Mutational analysis of a nanobody modelled against Excinuclease ABC subunit A

The target sequence, from Excinuclease ABC subunit A: MIASYKDEDTERFAMGVRVRRFVPFERVALRKIRQLQVCASLDDLRVPPGNRLEALKGDRAGQYSISVNERYRVCFEWRQEMAWNVEIVDYHK

The starting design, a nanobody: QVQLVESGGGLVQAGDSLRLSCAASGRTIDNFIVAWFRQAPGKEREFVAAIDLLIGKTYYADSVRGRFTISKDNAKNTVNLRMNSLKSEDTAIYYCAATQVFLLGAIRRPSGYQYWGQGTQVTVSS

Predicted complex (target, then binder):
Amino acid sequence: MIASYKDEDTERFAMGVRVRRFVPFERVALRKIRQLQVCASLDDLRVPPGNRLEALKGDRAGQYSISVNERYRVCFEWRQEMAWNVEIVDYHK
Amino acid sequence: QVQLVESGGGLVQAGDSLRLSCAASGRTIDNFIVAWFRQAPGKEREFVAAIDLLIGKTYYADSVRGRFTISKDNAKNTVNLRMNSLKSEDTAIYYCAATQVFLLGAIRRPSGYQYWGQGTQVTVSS
Repeated sequence: MIASYKDEDTERFAMGVRVRRFVPFERVALRKIRQLQVCASLDDLRVPPGNRLEALKGDRAGQYSISVNERYRVCFEWRQEMAWNVEIVDYHK
Repeated sequence: QVQLVESGGGLVQAGDSLRLSCAASGRTIDNFIVAWFRQAPGKEREFVAAIDLLIGKTYYADSVRGRFTISKDNAKNTVNLRMNSLKSEDTAIYYCAATQVFLLGAIRRPSGYQYWGQGTQVTVSS
């Protein structure tokens, strides 16, 4: 379940609004958001393995991510069995 | 827009199986939620089953769990409802419905769906 979004673009996208900067990968990104919307536990996100669920470090310590593609990830905090501050992030290292 | 056409209804005996199909046209439904609802005479339309085609998750009413199976036929842009161990209380008009808008609390409600078929009659005799 998703409790909150970090930005308006991610929130509008999750509500079904097309977001221009997400268009090139929108089907995959929508699938990942949907998985967060319906998951009951953090471990549910380990499937499928292509999610590459990861606990983040450094500036994003305390967050997790699941992969959209080689560049973009969905980042979030996990507490109270919910995803908080969900954000589709350009994660090009 | 999306057009939905149900097929496969008919008259069967209690204990029989039946397969309903919902064929979609106009556009692909690969990111839609597709559901079956049913309505018996004098009753409100009730939720039967749904499939979230984007992630493959299925939902069932308690009254049909274990007896009915909802699935997608990937080759035909079609959602099927296989109904096993049919009972007289399963007698109803069965409607296919679809939406591309996801609201978790609305999956089981008729108001959650944008598109509807005309319905197909299923009659289960003793």

The site lay mainly on the target's helices, where Arg27, Arg31 and Arg34 mingled with Leu30, Gln35, Gln37 and Val38, alongside Ala14, Met15 and the loop residues Met1 and Gly16. Numbering is sequential along each chain, without an antibody scheme. All structures and binding outcomes were predicted by computation, and none was measured. Each mutant was compared with the template, the best design up to that point.

For Leu54Trp + Leu104Tyr, the prediction was worse binding. Leu54 in CDR2 had rested against target Leu30, Arg31 and Arg34, and Leu104 in CDR3 against target Met1. The mutant could not be placed reliably, perhaps because an aromatic ring was too bulky at one of these positions.

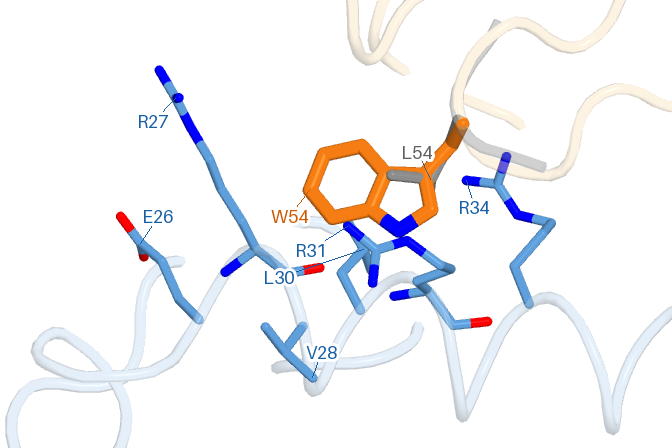
Leu54Trp overlaid on the template pose near target Leu30, Arg31 and Arg34, with the old side chain gray, the new one orange and target residues blue. Dashes in these pictures mark polar contacts in a single prediction; the discussion ignores those that don't recur across predictions.

With Leu54Val + Phe102Asp, the modelled binder held the target less firmly. Valine shortened the side chain at 54, while aspartate put a charge where Phe102 in CDR3 had covered target Arg34, Gln37 and Val38. No dependable pose emerged, and either loss of nonpolar surface could have been responsible.

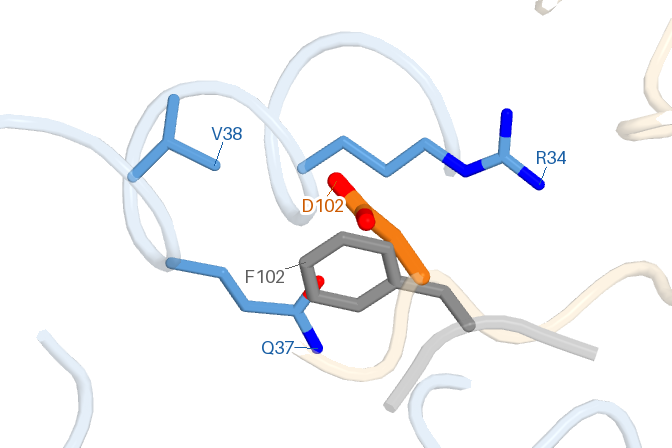
Phe102Asp beside target Arg34, Gln37 and Val38.

With Asp52Lys + Phe102Tyr applied, predicted binding was reduced. Asp52 in CDR2 had formed a salt bridge with target Arg34, which lysine would be expected to repel. The pose became uncertain, and the hydroxyl added at 102 could not be judged separately.

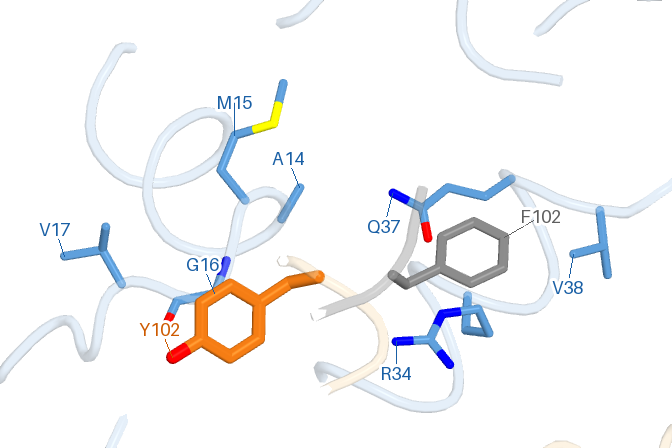
Phe102Tyr overlaid on the template pose near target Arg34, Gln37 and Val38.

Introducing Gln100Phe + Phe102Leu gave tighter predicted binding, and this mutant became the template. Gln100 in CDR3 had lacked a steady partner, whereas Phe100 lay against target Met15, Gly16 and Leu30 and made a backbone hydrogen bond with target Arg34. Leu102 only grazed target Gln37 and Val38. The pose shifted: Asn31 gained a backbone hydrogen bond with target Arg34, Ile33 met the same arginine and Val101 reached target Met15, while Ile55 and Lys57 left target Val38. The new contacts presumably outweighed those lost.

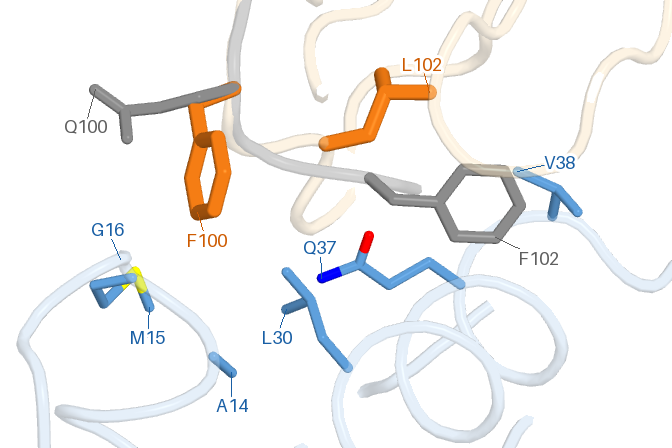
Gln100Phe + Phe102Leu near target Met15, Gly16, Leu30, Gln37 and Val38, with the old binder overlaid on the new pose.

The computed effect of Phe32Ala + Lys57Val + Tyr59Trp + Gly105Arg was strongly favorable, and all were carried forward. In CDR2, Trp59 sat against target Val38, which tyrosine had only brushed, and Val57 came lightly into contact with it. Position 32 in CDR1 remained marginal to target Arg34, and 105 in CDR3 still had no steady partner. Elsewhere, Asp30 gained a salt bridge with target Arg27, Leu54 reached that arginine and Ile55 regained target Val38, although Ile33 eased away from target Arg34 and Phe100 from target Met15 and Gly16. Better nonpolar cover of the valine plausibly helped, but no single mutation could be credited.

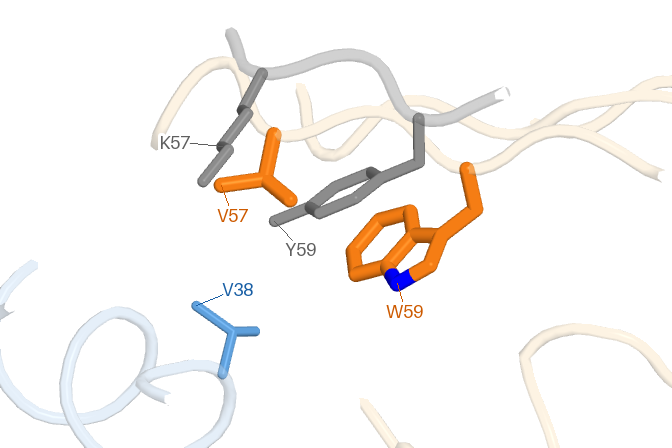
Tyr59Trp + Lys57Val beside target Val38.

For Asp30Glu + Ile55Tyr, the prediction was far worse binding. Glutamate kept the charge that had paired with target Arg27 but lengthened its reach. Ile55 had nestled among target Arg31, Arg34, Gln35 and Val38, where tyrosine may have been too large. The model settled on no clear arrangement.

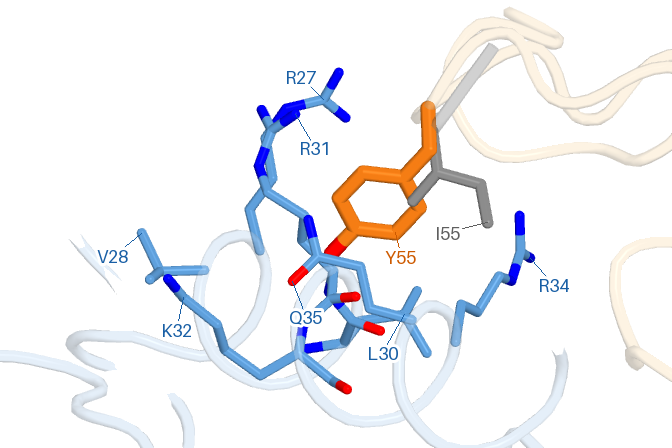
Ile55Tyr overlaid on the template pose near target Arg31, Arg34 and Gln35.

With Ile33Arg + Leu54Glu + Ile55Glu + Val57Tyr, the modelled binder held the target much less firmly and lost its defined pose. Glutamates might seem suited to an arginine-rich helix, but Leu54 and Ile55 had supplied nonpolar surface, probably against the arginines' hydrocarbon stems. Arg33 also brought positive charge near target Arg34, and Tyr57 added bulk near target Val38.

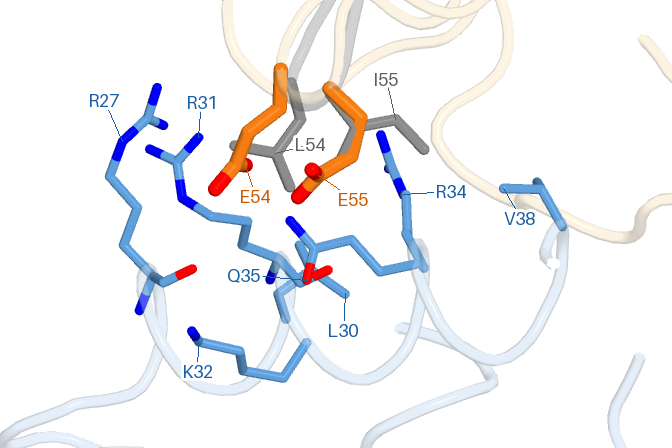
Leu54Glu + Ile55Glu overlaid on the template pose near target Arg27, Leu30, Arg31, Arg34 and Val38.

With Ala32Phe + Arg105Phe applied, predicted binding was greatly reduced. Position 32 still only skimmed target Arg34, and neither residue at 105 had a steady contact. Leu102 lost a backbone hydrogen bond with target Gln37, while Asn31 gained contact with target Leu30, and Phe100 with target Gly16 and Leu30. These changes did not readily explain so large a decline.

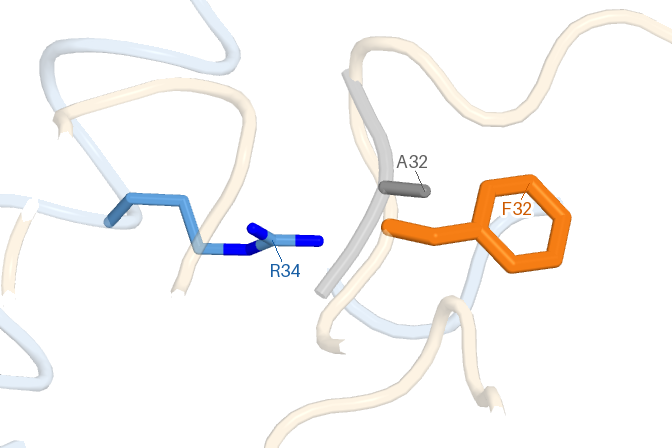
Ala32Phe beside target Arg34.

Introducing Ile33Pro + Phe100Trp + Leu102Ile + Leu104Phe gave much looser predicted binding, with no trustworthy pose. Phe100 and Leu102 had made backbone hydrogen bonds with target Arg34 and Gln37, respectively, and Leu104 had met target Met1. Added bulk or altered branching may have displaced CDR3, and proline may have distorted the end of CDR1.

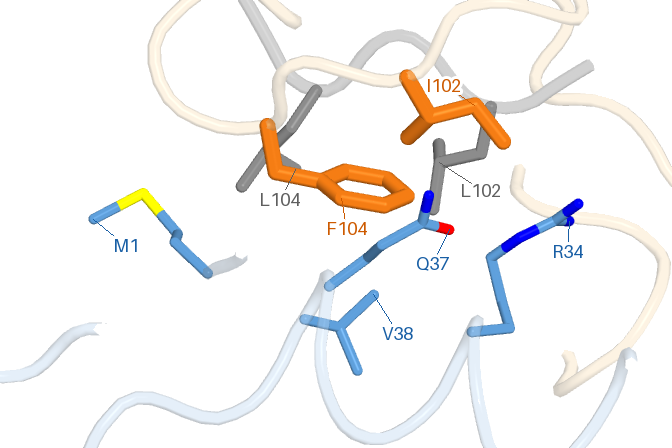
Leu102Ile + Leu104Phe beside target Met1, Arg34, Gln37 and Val38.

The computed effect of Ala32Lys + Leu54Val was strongly unfavorable, leaving the placement unresolved. Leu54 had spanned target Arg27, Leu30, Arg31 and Arg34, a reach that valine probably could not match. Lys32 also introduced a like charge near target Arg34.

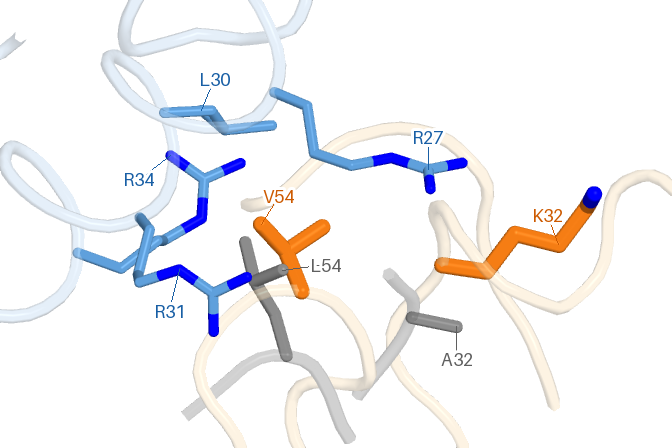
Leu54Val + Ala32Lys beside target Arg27, Leu30, Arg31 and Arg34.

For Asp30Asn + Asp52Leu + Phe100Leu + Leu103Ile, the prediction was far worse binding. The mutant lacked the carboxylates that had paired with target Arg27 and Arg34, a likely reason that no stable pose was found. The CDR3 changes, at the hydrogen-bonded position 100 and at 103 on the fringe of target Met15, may have contributed.

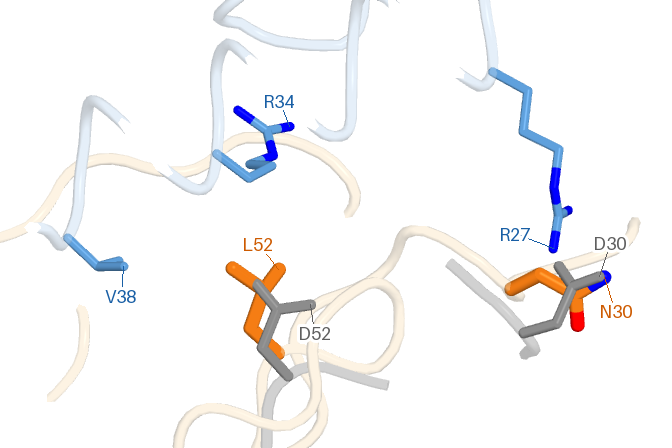
Asp52Leu + Asp30Asn beside target Arg27, Arg34 and Val38.

With Asp52Thr + Leu104Pro, the modelled binder held the target much less firmly. Threonine could not replace the salt bridge to target Arg34, and proline constrained the backbone where leucine had met target Met1. Either could account for the poorly defined complex.

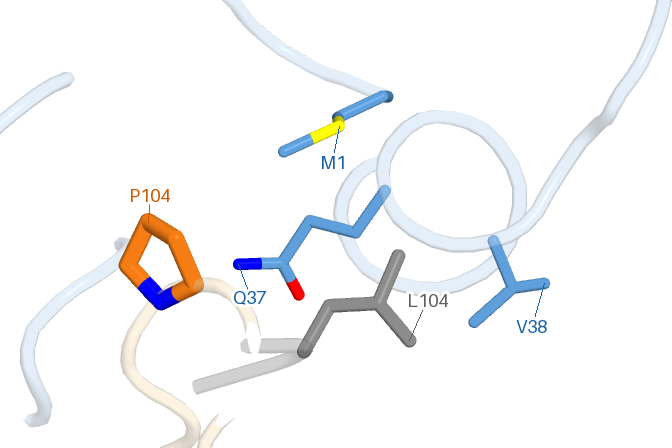
Leu104Pro overlaid on the template pose near target Met1, Gln37 and Val38.

With Val57Ala + Trp59Ile + Phe100Glu + Leu104Ile applied, predicted binding was greatly reduced, and the pose was indeterminate. Smaller residues at 57 and 59 presumably uncovered target Val38, while glutamate replaced a ring with a charge at the position bonded to target Arg34. Any effect of the subtler change beside target Met1 was obscured.

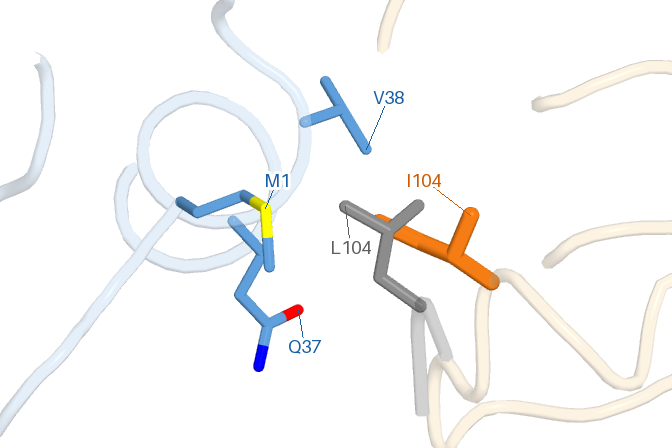
Leu104Ile beside target Met1, Gln37 and Val38.

Introducing Ile33Phe + Leu54Asn + Phe100Leu + Leu104Tyr gave much looser predicted binding, without a credible placement. Asparagine resembles leucine in size but is polar, so it may have suited the patch around target Leu30 poorly. The rings added near target Arg34 and Met1, and the ring removed at 100, were other possible causes.

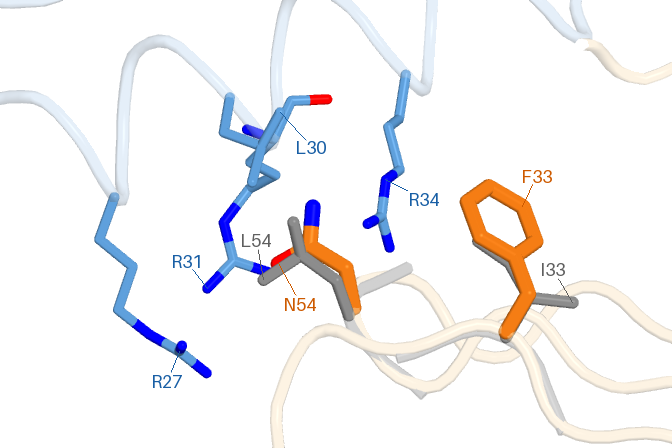
Leu54Asn + Ile33Phe overlaid on the template pose near target Arg27, Leu30, Arg31 and Arg34.

The computed effect of Asp30Gly + Asp52Ser was strongly unfavorable. The aspartates had bridged to target Arg27 and Arg34, and without them the binder could not be positioned with confidence. Since nothing else was mutated, this suggested that at least one of those charge pairs mattered.

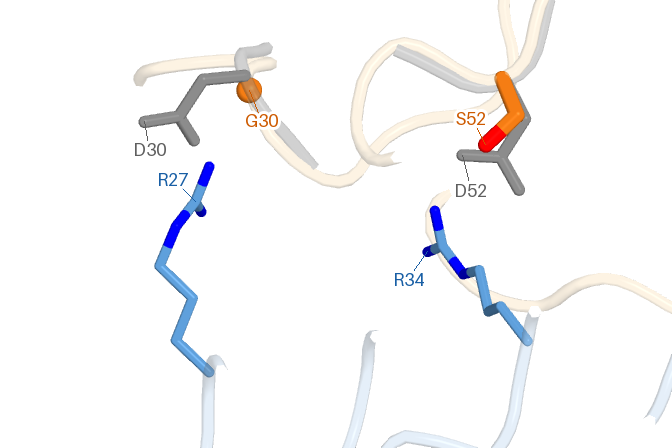
Asp52Ser + Asp30Gly overlaid on the template pose near target Arg27 and Arg34.

For Asn31Glu + Leu104Ile, the prediction was better binding, and the mutant became the template. Glu31 in CDR1 kept the backbone hydrogen bond with target Arg34, lay along target Arg27 and took over the salt bridge to it from Asp30. Ile104 made only glancing contact with target Met1, Gln37 and Val38. The longer acidic side chain seemed the likelier source of the gain, although it was not tested alone.

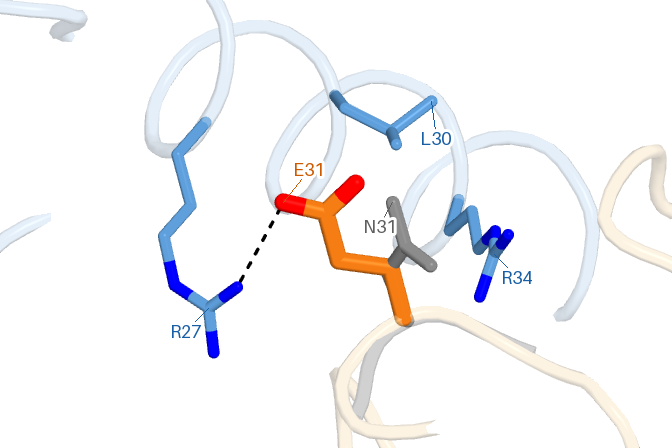
Asn31Glu beside target Arg27, Leu30 and Arg34.

With Leu54Ile + Phe100Ser + Val101Phe + Leu102Lys, the modelled binder held the target much less firmly and had no consistent pose. Isoleucine changed the shape presented to the helix around target Leu30. In CDR3, Ser100 removed a ring, Phe101 enlarged the contact with target Met15, and Lys102 placed a charge against target Gln37. Their effects could not be separated.

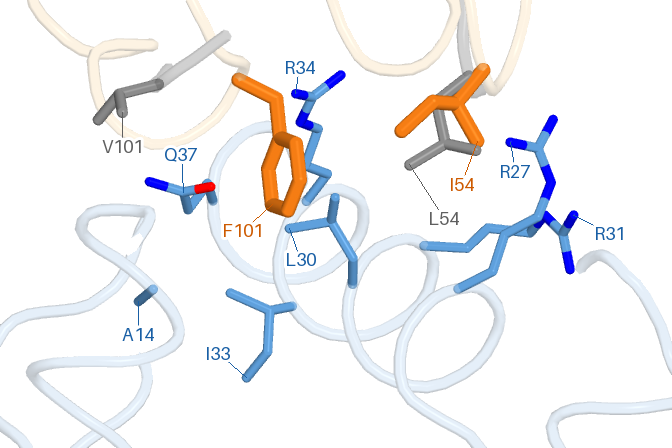
Leu54Ile + Val101Phe overlaid on the template pose near target Ala14, Arg27, Leu30, Arg31 and Arg34.

With Asp52Gln + Val101Leu applied, predicted binding was greatly reduced, and the pose was again uncertain. Like every replacement tried at 52, glutamine lacked the negative charge that paired with target Arg34. Leucine may also have crowded target Met15.

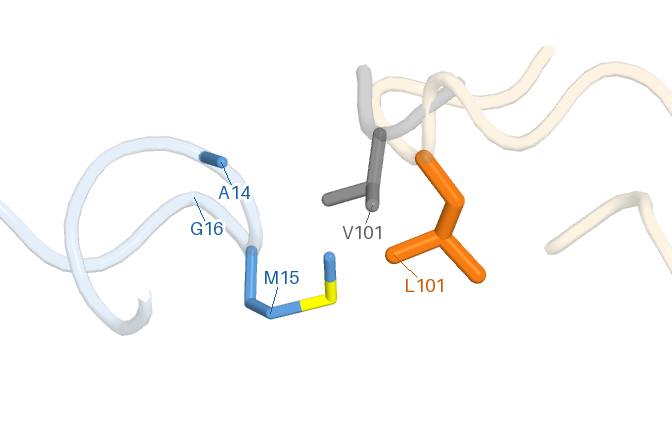
Val101Leu overlaid on the template pose near target Ala14, Met15 and Gly16.

The best design carried Asn31Glu + Phe32Ala + Lys57Val + Tyr59Trp + Gln100Phe + Phe102Leu + Leu104Ile + Gly105Arg. It was predicted to bind far better than the starting design, with a confidently modelled interface in which Arg105 also lay against target Met1.

Its sequence: QVQLVESGGGLVQAGDSLRLSCAASGRTIDEAIVAWFRQAPGKEREFVAAIDLLIGVTWYADSVRGRFTISKDNAKNTVNLRMNSLKSEDTAIYYCAATFVLLIRAIRRPSGYQYWGQGTQVTVSS

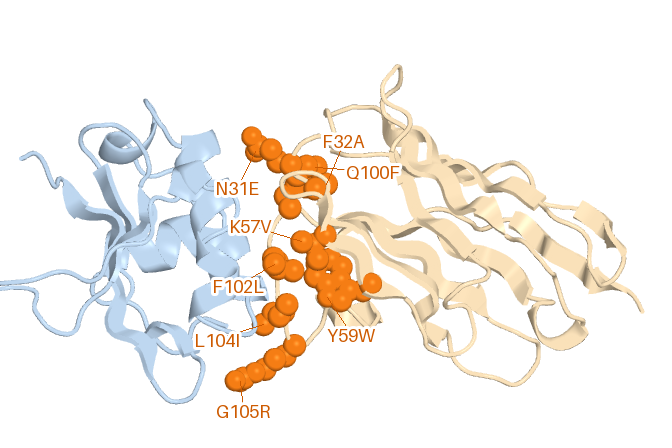
The final complex, with the target pale blue, the binder pale orange and side chains that differ from the start as orange spheres.

Overall, the predictions favored a binder that met the target's arginines with both acidic and nonpolar side chains. Asp52 paired with target Arg34 and Glu31 with target Arg27, while the aliphatic Leu54 and Ile55 covered the helix between those charges and onward to target Val38, where the large ring of Trp59 also rested. In CDR3, the favored residues were hydrophobic: a small Val101 against target Met15, with Phe100 and Leu102 making backbone hydrogen bonds to target Arg34 and Gln37.

Because mutations always came in groups, the cautions are inferences. The predictions argued against removing the acid at 52, changing the size, shape or polarity of 54 and 55, enlarging 32 or 101, bringing positive charge close to target Arg34, and reducing the nonpolar cover over target Val38.